Interviewer: What is the target, and where does the binder sit?

Designer: It is a TCTP domain-containing protein from Entamoeba, possibly just one domain of it. The binder, a nanobody, is modelled against a helical surface that mixes hydrophobic residues with lysines. Every structure here is a prediction, and every binding outcome is drawn from those predictions rather than from measurement.

Interviewer: The target sequence is: MIVFADIFTDDEMFSDSFNPTVEGCMYVVKAKFVVKKEEDFGIACNADEDAEEGAAGEAGEANVEKVIDVVDNAHLVEQAFTKTEYMAHIKGYMKKMADYLQQNHPEKLDQFKVDATAFVKKVIGAFKDCSFYSGESCDTDNGMVAVAMYHDGVNPTFYFFKDGLKENKY

The starting nanobody, numbered sequentially rather than by an antibody scheme, is: QVQLVESGGGLVQSGDSLRLSCTASGRSTDNFLLGWYRQAPGKRRELVADILFGILTKYADSVKGRFTISRDNTKDTVYLQMNSLKPEDTAVYYCNAEDRMRGENYWGKGTQVTVSS

This is the structural model for those sequences.
Amino acid sequence: MIVFADIFTDDEMFSDSFNPTVEGCMYVVKAKFVVKKEEDFGIACNADEDAEEGAAGEAGEANVEKVIDVVDNAHLVEQAFTKTEYMAHIKGYMKKMADYLQQNHPEKLDQFKVDATAFVKKVIGAFKDCSFYSGESCDTDNGMVAVAMYHDGVNPTFYFFKDGLKENKY
Amino acid sequence: QVQLVESGGGLVQSGDSLRLSCTASGRSTDNFLLGWYRQAPGKRRELVADILFGILTKYADSVKGRFTISRDNTKDTVYLQMNSLKPEDTAVYYCNAEDRMRGENYWGKGTQVTVSS
Repeated sequence: MIVFADIFTDDEMFSDSFNPTVEGCMYVVKAKFVVKKEEDFGIACNADEDAEEGAAGEAGEANVEKVIDVVDNAHLVEQAFTKTEYMAHIKGYMKKMADYLQQNHPEKLDQFKVDATAFVKKVIGAFKDCSFYSGESCDTDNGMVAVAMYHDGVNPTFYFFKDGLKENKY
Repeated sequence: QVQLVESGGGLVQSGDSLRLSCTASGRSTDNFLLGWYRQAPGKRRELVADILFGILTKYADSVKGRFTISRDNTKDTVYLQMNSLKPEDTAVYYCNAEDRMRGENYWGKGTQVTVSS
């Protein structure tokens, strides 16, 4: 299993179990809504049996929620950005990426600039249709903010900056 | 409102270099997509290069490796360094500033670049 972590924050962003593809400078993850149940399968025995308020019979209702699979797995945190706030973030992040690539992978810098320009223009142009997610630390000053788009109106597609990730093998 | 003034055009020989400047006045263009376009006689206006945040650059295939776009935020000026010029680079070069936050687009009046063989 390979976990893709933010090179600046070490936050885990996603794993290869989500079958990422590559588009330009981005990893692309087609996410899904999944049911996350907090009730455990009739495990009321030996717990304080005074749990009459819905002894297992409440399964599948008050404790059922739908979550986005990659968000739940990596503990990604949705960020409520205005367009101005996102522009400030992405400007700073692009500077960090350009500096990092210049120093560590200079051969990738020119292509990154081309691809990142195209992606940022797409996000700004469709800003109202985008959602934004940080890693678990919520360190948007230093780390990547992933962008989610609903291309089919049902399930989000997540975009992560490929060159801002490192691979951790487990 | 943003006003754009180009300078630096002229007549040069094949293989020469030339540097175009575009100075913006009015509002700050720090977050604008700034660019250079060109239009040769009988052709459509085409993107030559653009720059976002002074960092993110894109070039037309025909100018990659020869042209460099850059920005000086302290002067609200964007530059196009044109090296190894060819006769096919002959065109009117236009500065463009796009405010993607407001959906506004500004153009300069253009500067002529002529490359003789």

That is our baseline until a variant beats it. What does F53→D in CDR2 do?

Designer: It is predicted to impair binding. Binder F53 rests against target M87, I90 and K91, whereas the aspartate variant has no reliable placement. A small, charged group probably suits that greasy patch poorly. F53 stays.

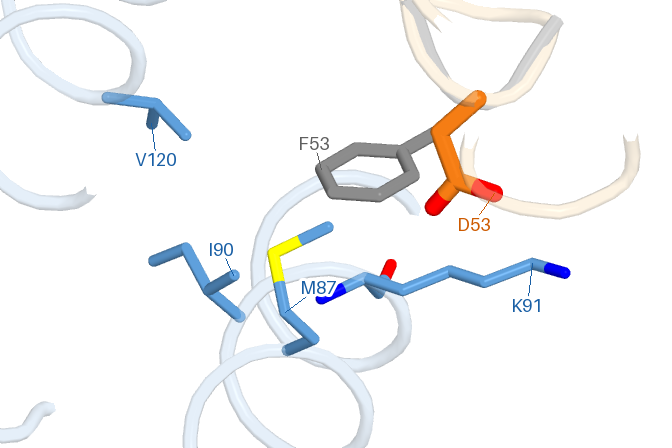
Binder F53→D, overlaid on the earlier pose near target M87, I90, K91 and V120, with the old side chain gray, the new one orange and target residues blue. In every panel, a dashed line is a polar contact in that particular model; the text follows the consensus of the predictions, so the two can differ.

Interviewer: How about N31→I in CDR1 with L56→F in CDR2?

Designer: Predicted binding is about the same, so the baseline stands. I31 loses the contact N31 has with target M87, and F56 keeps target M94 but gives up A116 and T117. The pose shifts: binder F32 meets target M87 and I124, and binder L52 reaches M94, while binder I55 and R100 let go of target K95 and K121, respectively. The gains and losses may cancel.

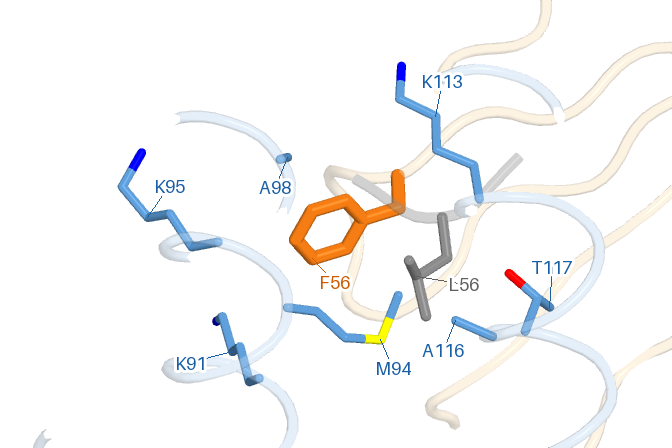
Binder L56→F among target residues including M94, A116 and T117.

Interviewer: And L33→R in CDR1 with F53→M?

Designer: That pair is predicted to impair binding and is dropped. Binder L33 lies against target K121, and F53 against the M87 patch, but the variant cannot be placed with confidence. Arginine may repel the lysine, or methionine may fit less well than the ring; the effects cannot be separated.

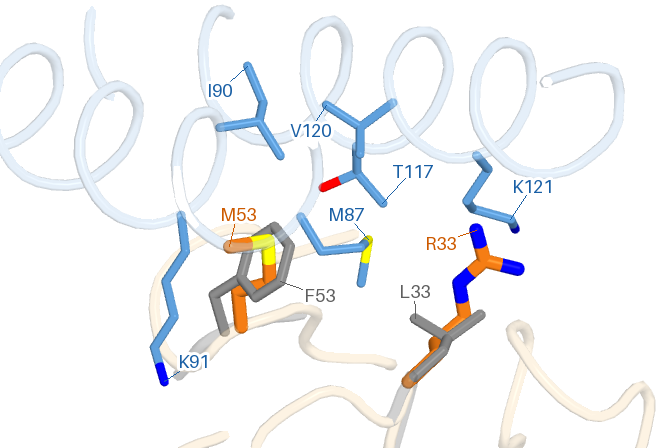
Binder L33→R and F53→M, overlaid on the earlier pose near target M87, I90, K91 and K121.

Interviewer: What happens with M101→W in CDR3?

Designer: The prediction is impaired binding. Binder M101 nestles against target K83, T84 and M87, and with tryptophan the pose becomes uncertain. The rigid indole may be too bulky where a flexible chain fits, so methionine remains.

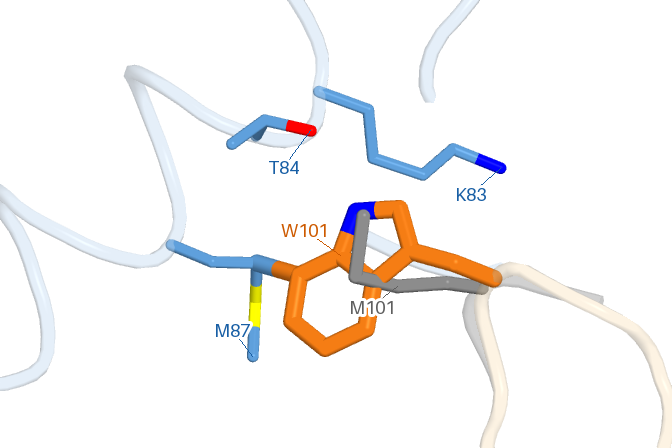
Binder M101→W beside target K83, T84 and M87.

Interviewer: What about L52→F in CDR2?

Designer: This substitution is predicted to improve binding. Leucine touches target V120; phenylalanine keeps that contact and adds T117. The broader ring plausibly covers more of the helix face. This variant becomes the baseline.

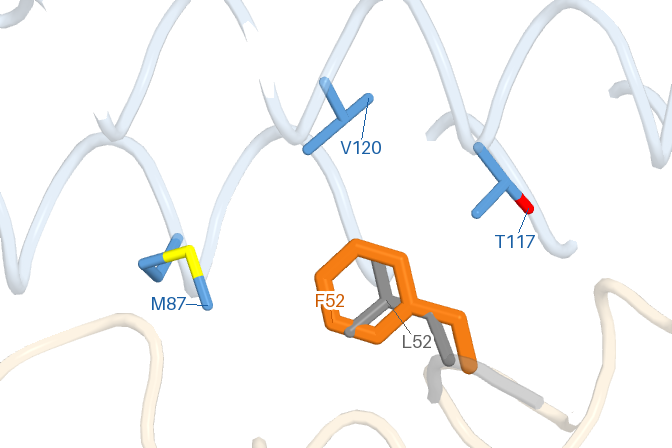
Binder L52→F beside target M87, T117 and V120.

Interviewer: With F52 in place, what do D30→A and F32→M in CDR1 do?

Designer: They are predicted to impair binding severely, and are not kept. Binder D30 only grazes target K91 and F32 has no consistent partner, yet the variant lacks a dependable pose. Those contacts do not explain it. F32 might support the loop's shape, but neither substitution is isolated.

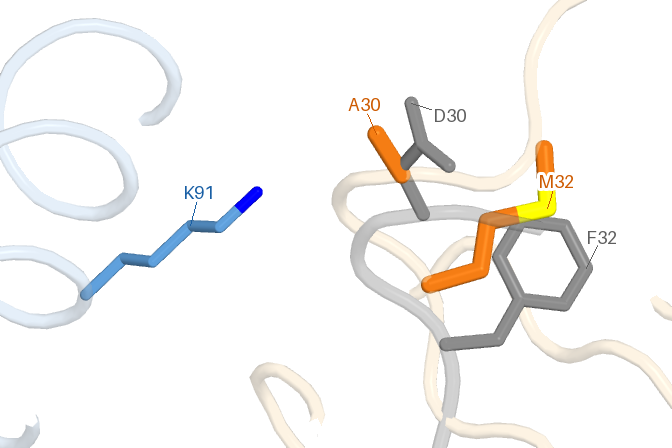
Binder D30→A and F32→M, with target K91.

Interviewer: How does F53→Y with L56→E fare?

Designer: A large impairment of binding is predicted, leaving the baseline as it is. Binder F53 now contacts target M87, I90, K91, M94 and V120, while binder L56 meets target M94, K113, A116 and T117. The variant has no trustworthy placement. Both substitutions bring polar groups to largely nonpolar contacts, where shedding water may be costly, and either could be responsible.

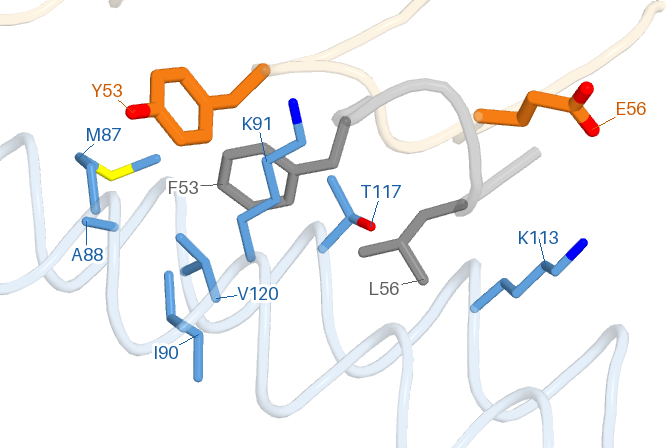
Binder F53→Y and L56→E near target residues including M87, I90, K113 and T117.

Interviewer: And L33→T alone?

Designer: It is predicted to impair binding greatly. Binder L33 leans on target K121, and threonine leaves the complex poorly defined. Lysine has a long hydrocarbon stem, which leucine probably covers better than a short, polar residue does. L33 is retained.

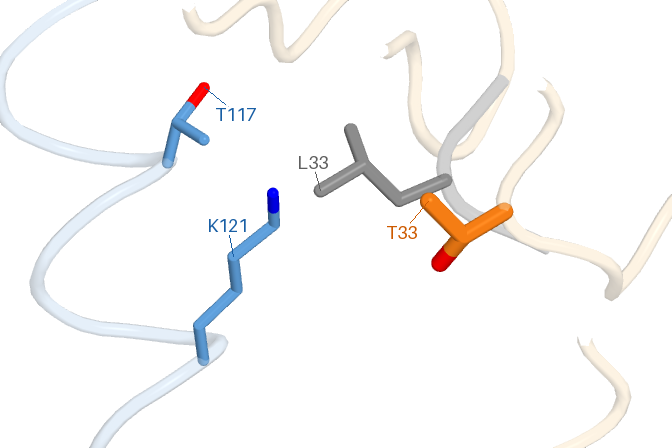
Binder L33→T beside target T117 and K121.

Interviewer: What does N31→D do?

Designer: It is predicted to impair binding sharply, so N31 stays. The asparagine touches target M87, and no convincing pose emerges with aspartate. An extra negative charge beside binder D30 may be unfavorable, though the contacts cannot establish that.

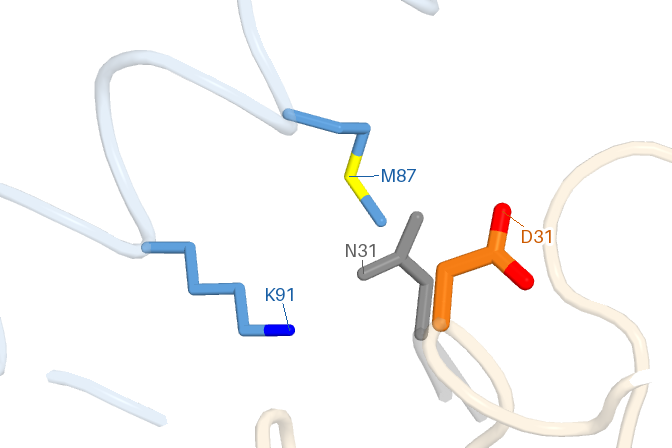
Binder N31→D near target M87 and K91.

Interviewer: How about D30→A with R100→I in CDR3?

Designer: Together they are predicted to improve binding greatly, and both enter the baseline. Binder R100 lies against target K121 and hydrogen-bonds to its backbone. I100 gives up that bond but contacts target M87, K121 and I124. Binder A30, like D30, merely brushes target K91. Elsewhere, binder N31 gains a hydrogen bond to target K91 and binder E98 a salt bridge with target K121, while binder M101 loses target T84.

Isoleucine plausibly suits the hydrophobic patch and removes a positive charge near a lysine. Still, the credit belongs to the pair.

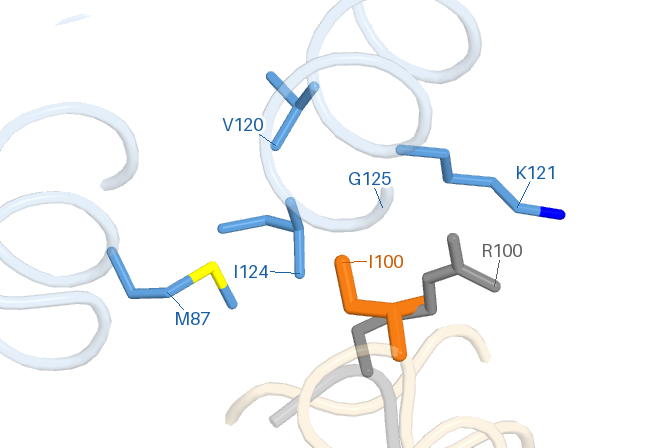
Binder R100→I among target M87, V120, K121, I124 and G125.

Interviewer: From there, what about I55→L with L56→W in CDR2?

Designer: This variant is predicted to impair binding substantially and is set aside. Binder I55 rests on target K95, which L55 hardly reaches. W56 keeps target M94 and K113, loses A116 and picks up A98 and F112, while binder F53 loses target M94. Tryptophan may crowd its neighbors, or the altered branching at 55 may matter. New contacts need not make a better interface.

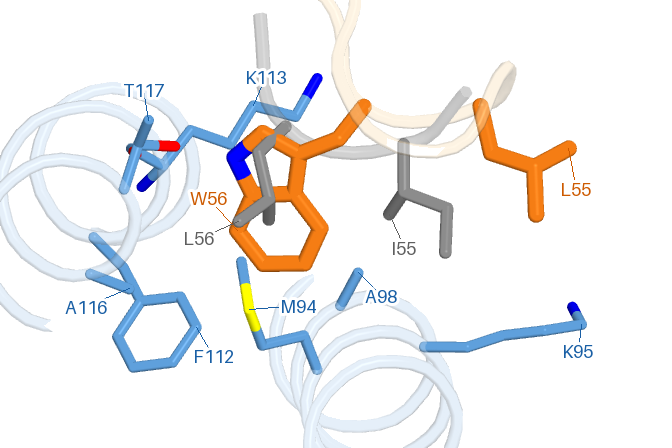
Binder I55→L and L56→W near target residues including M94, K95, A98 and F112.

Interviewer: What comes of F53→Q?

Designer: Strongly impaired binding is the prediction. Binder F53 spans target M87, I90, K91 and M94, whereas glutamine retains only K91. As with aspartate, a polar side chain appears unable to replace the ring's hydrophobic surface. The baseline keeps F53.

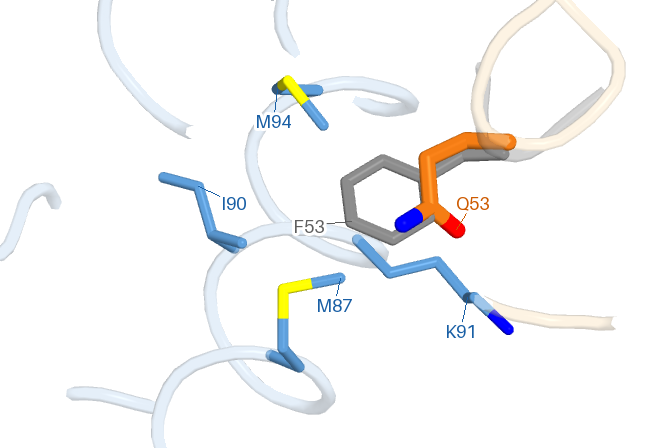
Binder F53→Q beside target M87, I90, K91 and M94.

Interviewer: And A30→M with L56→H?

Designer: They are predicted to impair binding by a wide margin, and neither carries forward. The nanobody adopts a different pose. Binder position 56 leaves target M94, K113 and A116 for M87 and A88, and binder M30 lacks even alanine's faint touch on target K91. Losing leucine's fit may drive the move, but methionine could contribute.

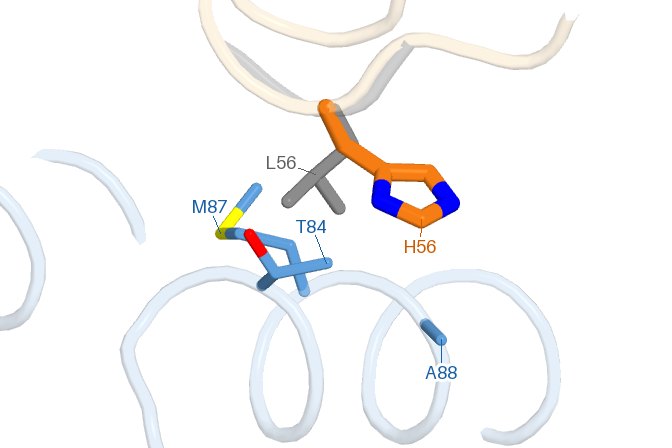
Binder L56→H near target T84, M87 and A88, with the old binder overlaid on the new pose.

Interviewer: What does S28→D in CDR1 do?

Designer: It is predicted to improve binding, and joins the baseline. Neither serine nor aspartate touches the target consistently, so contacts do not explain the gain. Longer-range attraction to the lysine-rich site is one possibility.

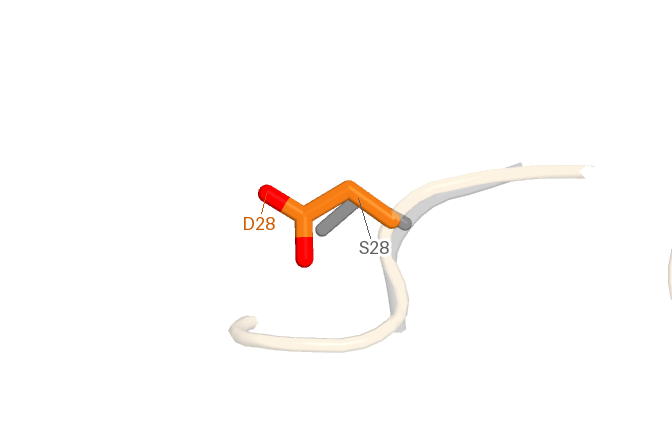
Binder S28→D, with no target residue close enough to be drawn.

Interviewer: What about N31→D on this baseline?

Designer: Predicted binding is essentially unchanged, and N31 stays. Asparagine touches target M87 and hydrogen-bonds to K91; aspartate trades those for a salt bridge with K91, apparently an even exchange. The earlier, large penalty therefore seems to depend on context. Binder D30 is now gone, which may help, but positions 28 and 100 also differ.

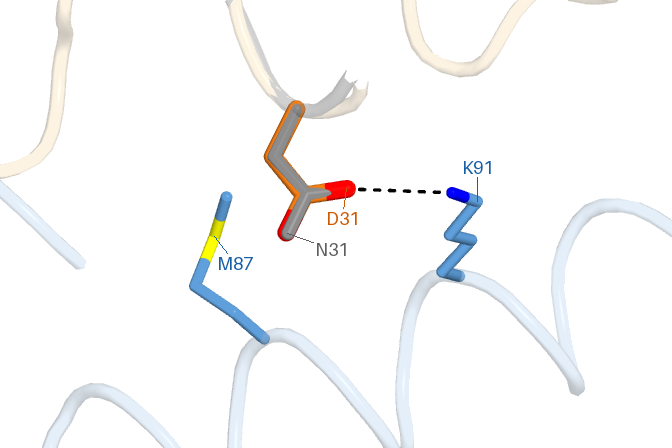
Binder N31→D beside target M87 and K91.

Interviewer: Which design is best overall?

Designer: The one carrying S28→D, D30→A, L52→F and R100→I, which together are predicted to improve binding greatly over the start, with a confidently modelled interface. Its sequence is: QVQLVESGGGLVQSGDSLRLSCTASGRDTANFLLGWYRQAPGKRRELVADIFFGILTKYADSVKGRFTISRDNTKDTVYLQMNSLKPEDTAVYYCNAEDIMRGENYWGKGTQVTVSS

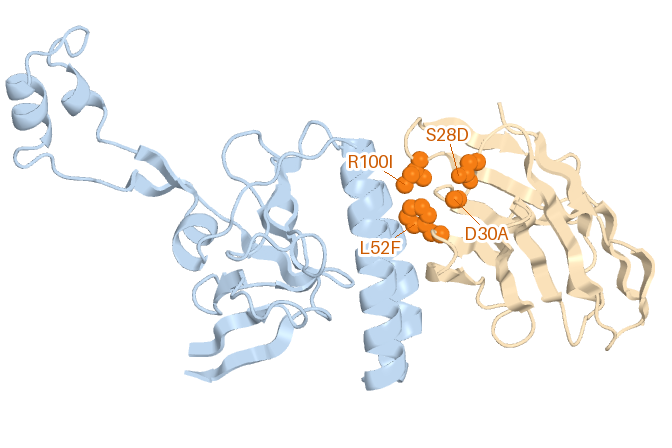
The whole final complex, with the target pale blue, the binder pale orange and side chains that differ from the start as orange spheres.

Interviewer: So what does this target want from a binder?

Designer: The predictions favor a hydrophobic center. Binder F52 covers target M87, T117 and V120, and binder F53 covers target M87, I90, K91 and M94. Medium-sized nonpolar chains surround them: binder L33 on target K121, I55 on K95, L56 on M94, K113 and A116, I100 on M87, K121 and I124, and M101 on K83, T84 and M87.

They also favor polar partners for the lysine tips, with binder N31 meeting target K91 and binder E98 meeting target K121, plus an aspartate outside the interface at binder position 28. They argue against aspartate or glutamine at 53, threonine at 33 and tryptophan at 101. No replacement of binder L56 comes out ahead, though each is paired with another substitution. Overall, they favor snug nonpolar packing on the helices, with charge kept to the edges.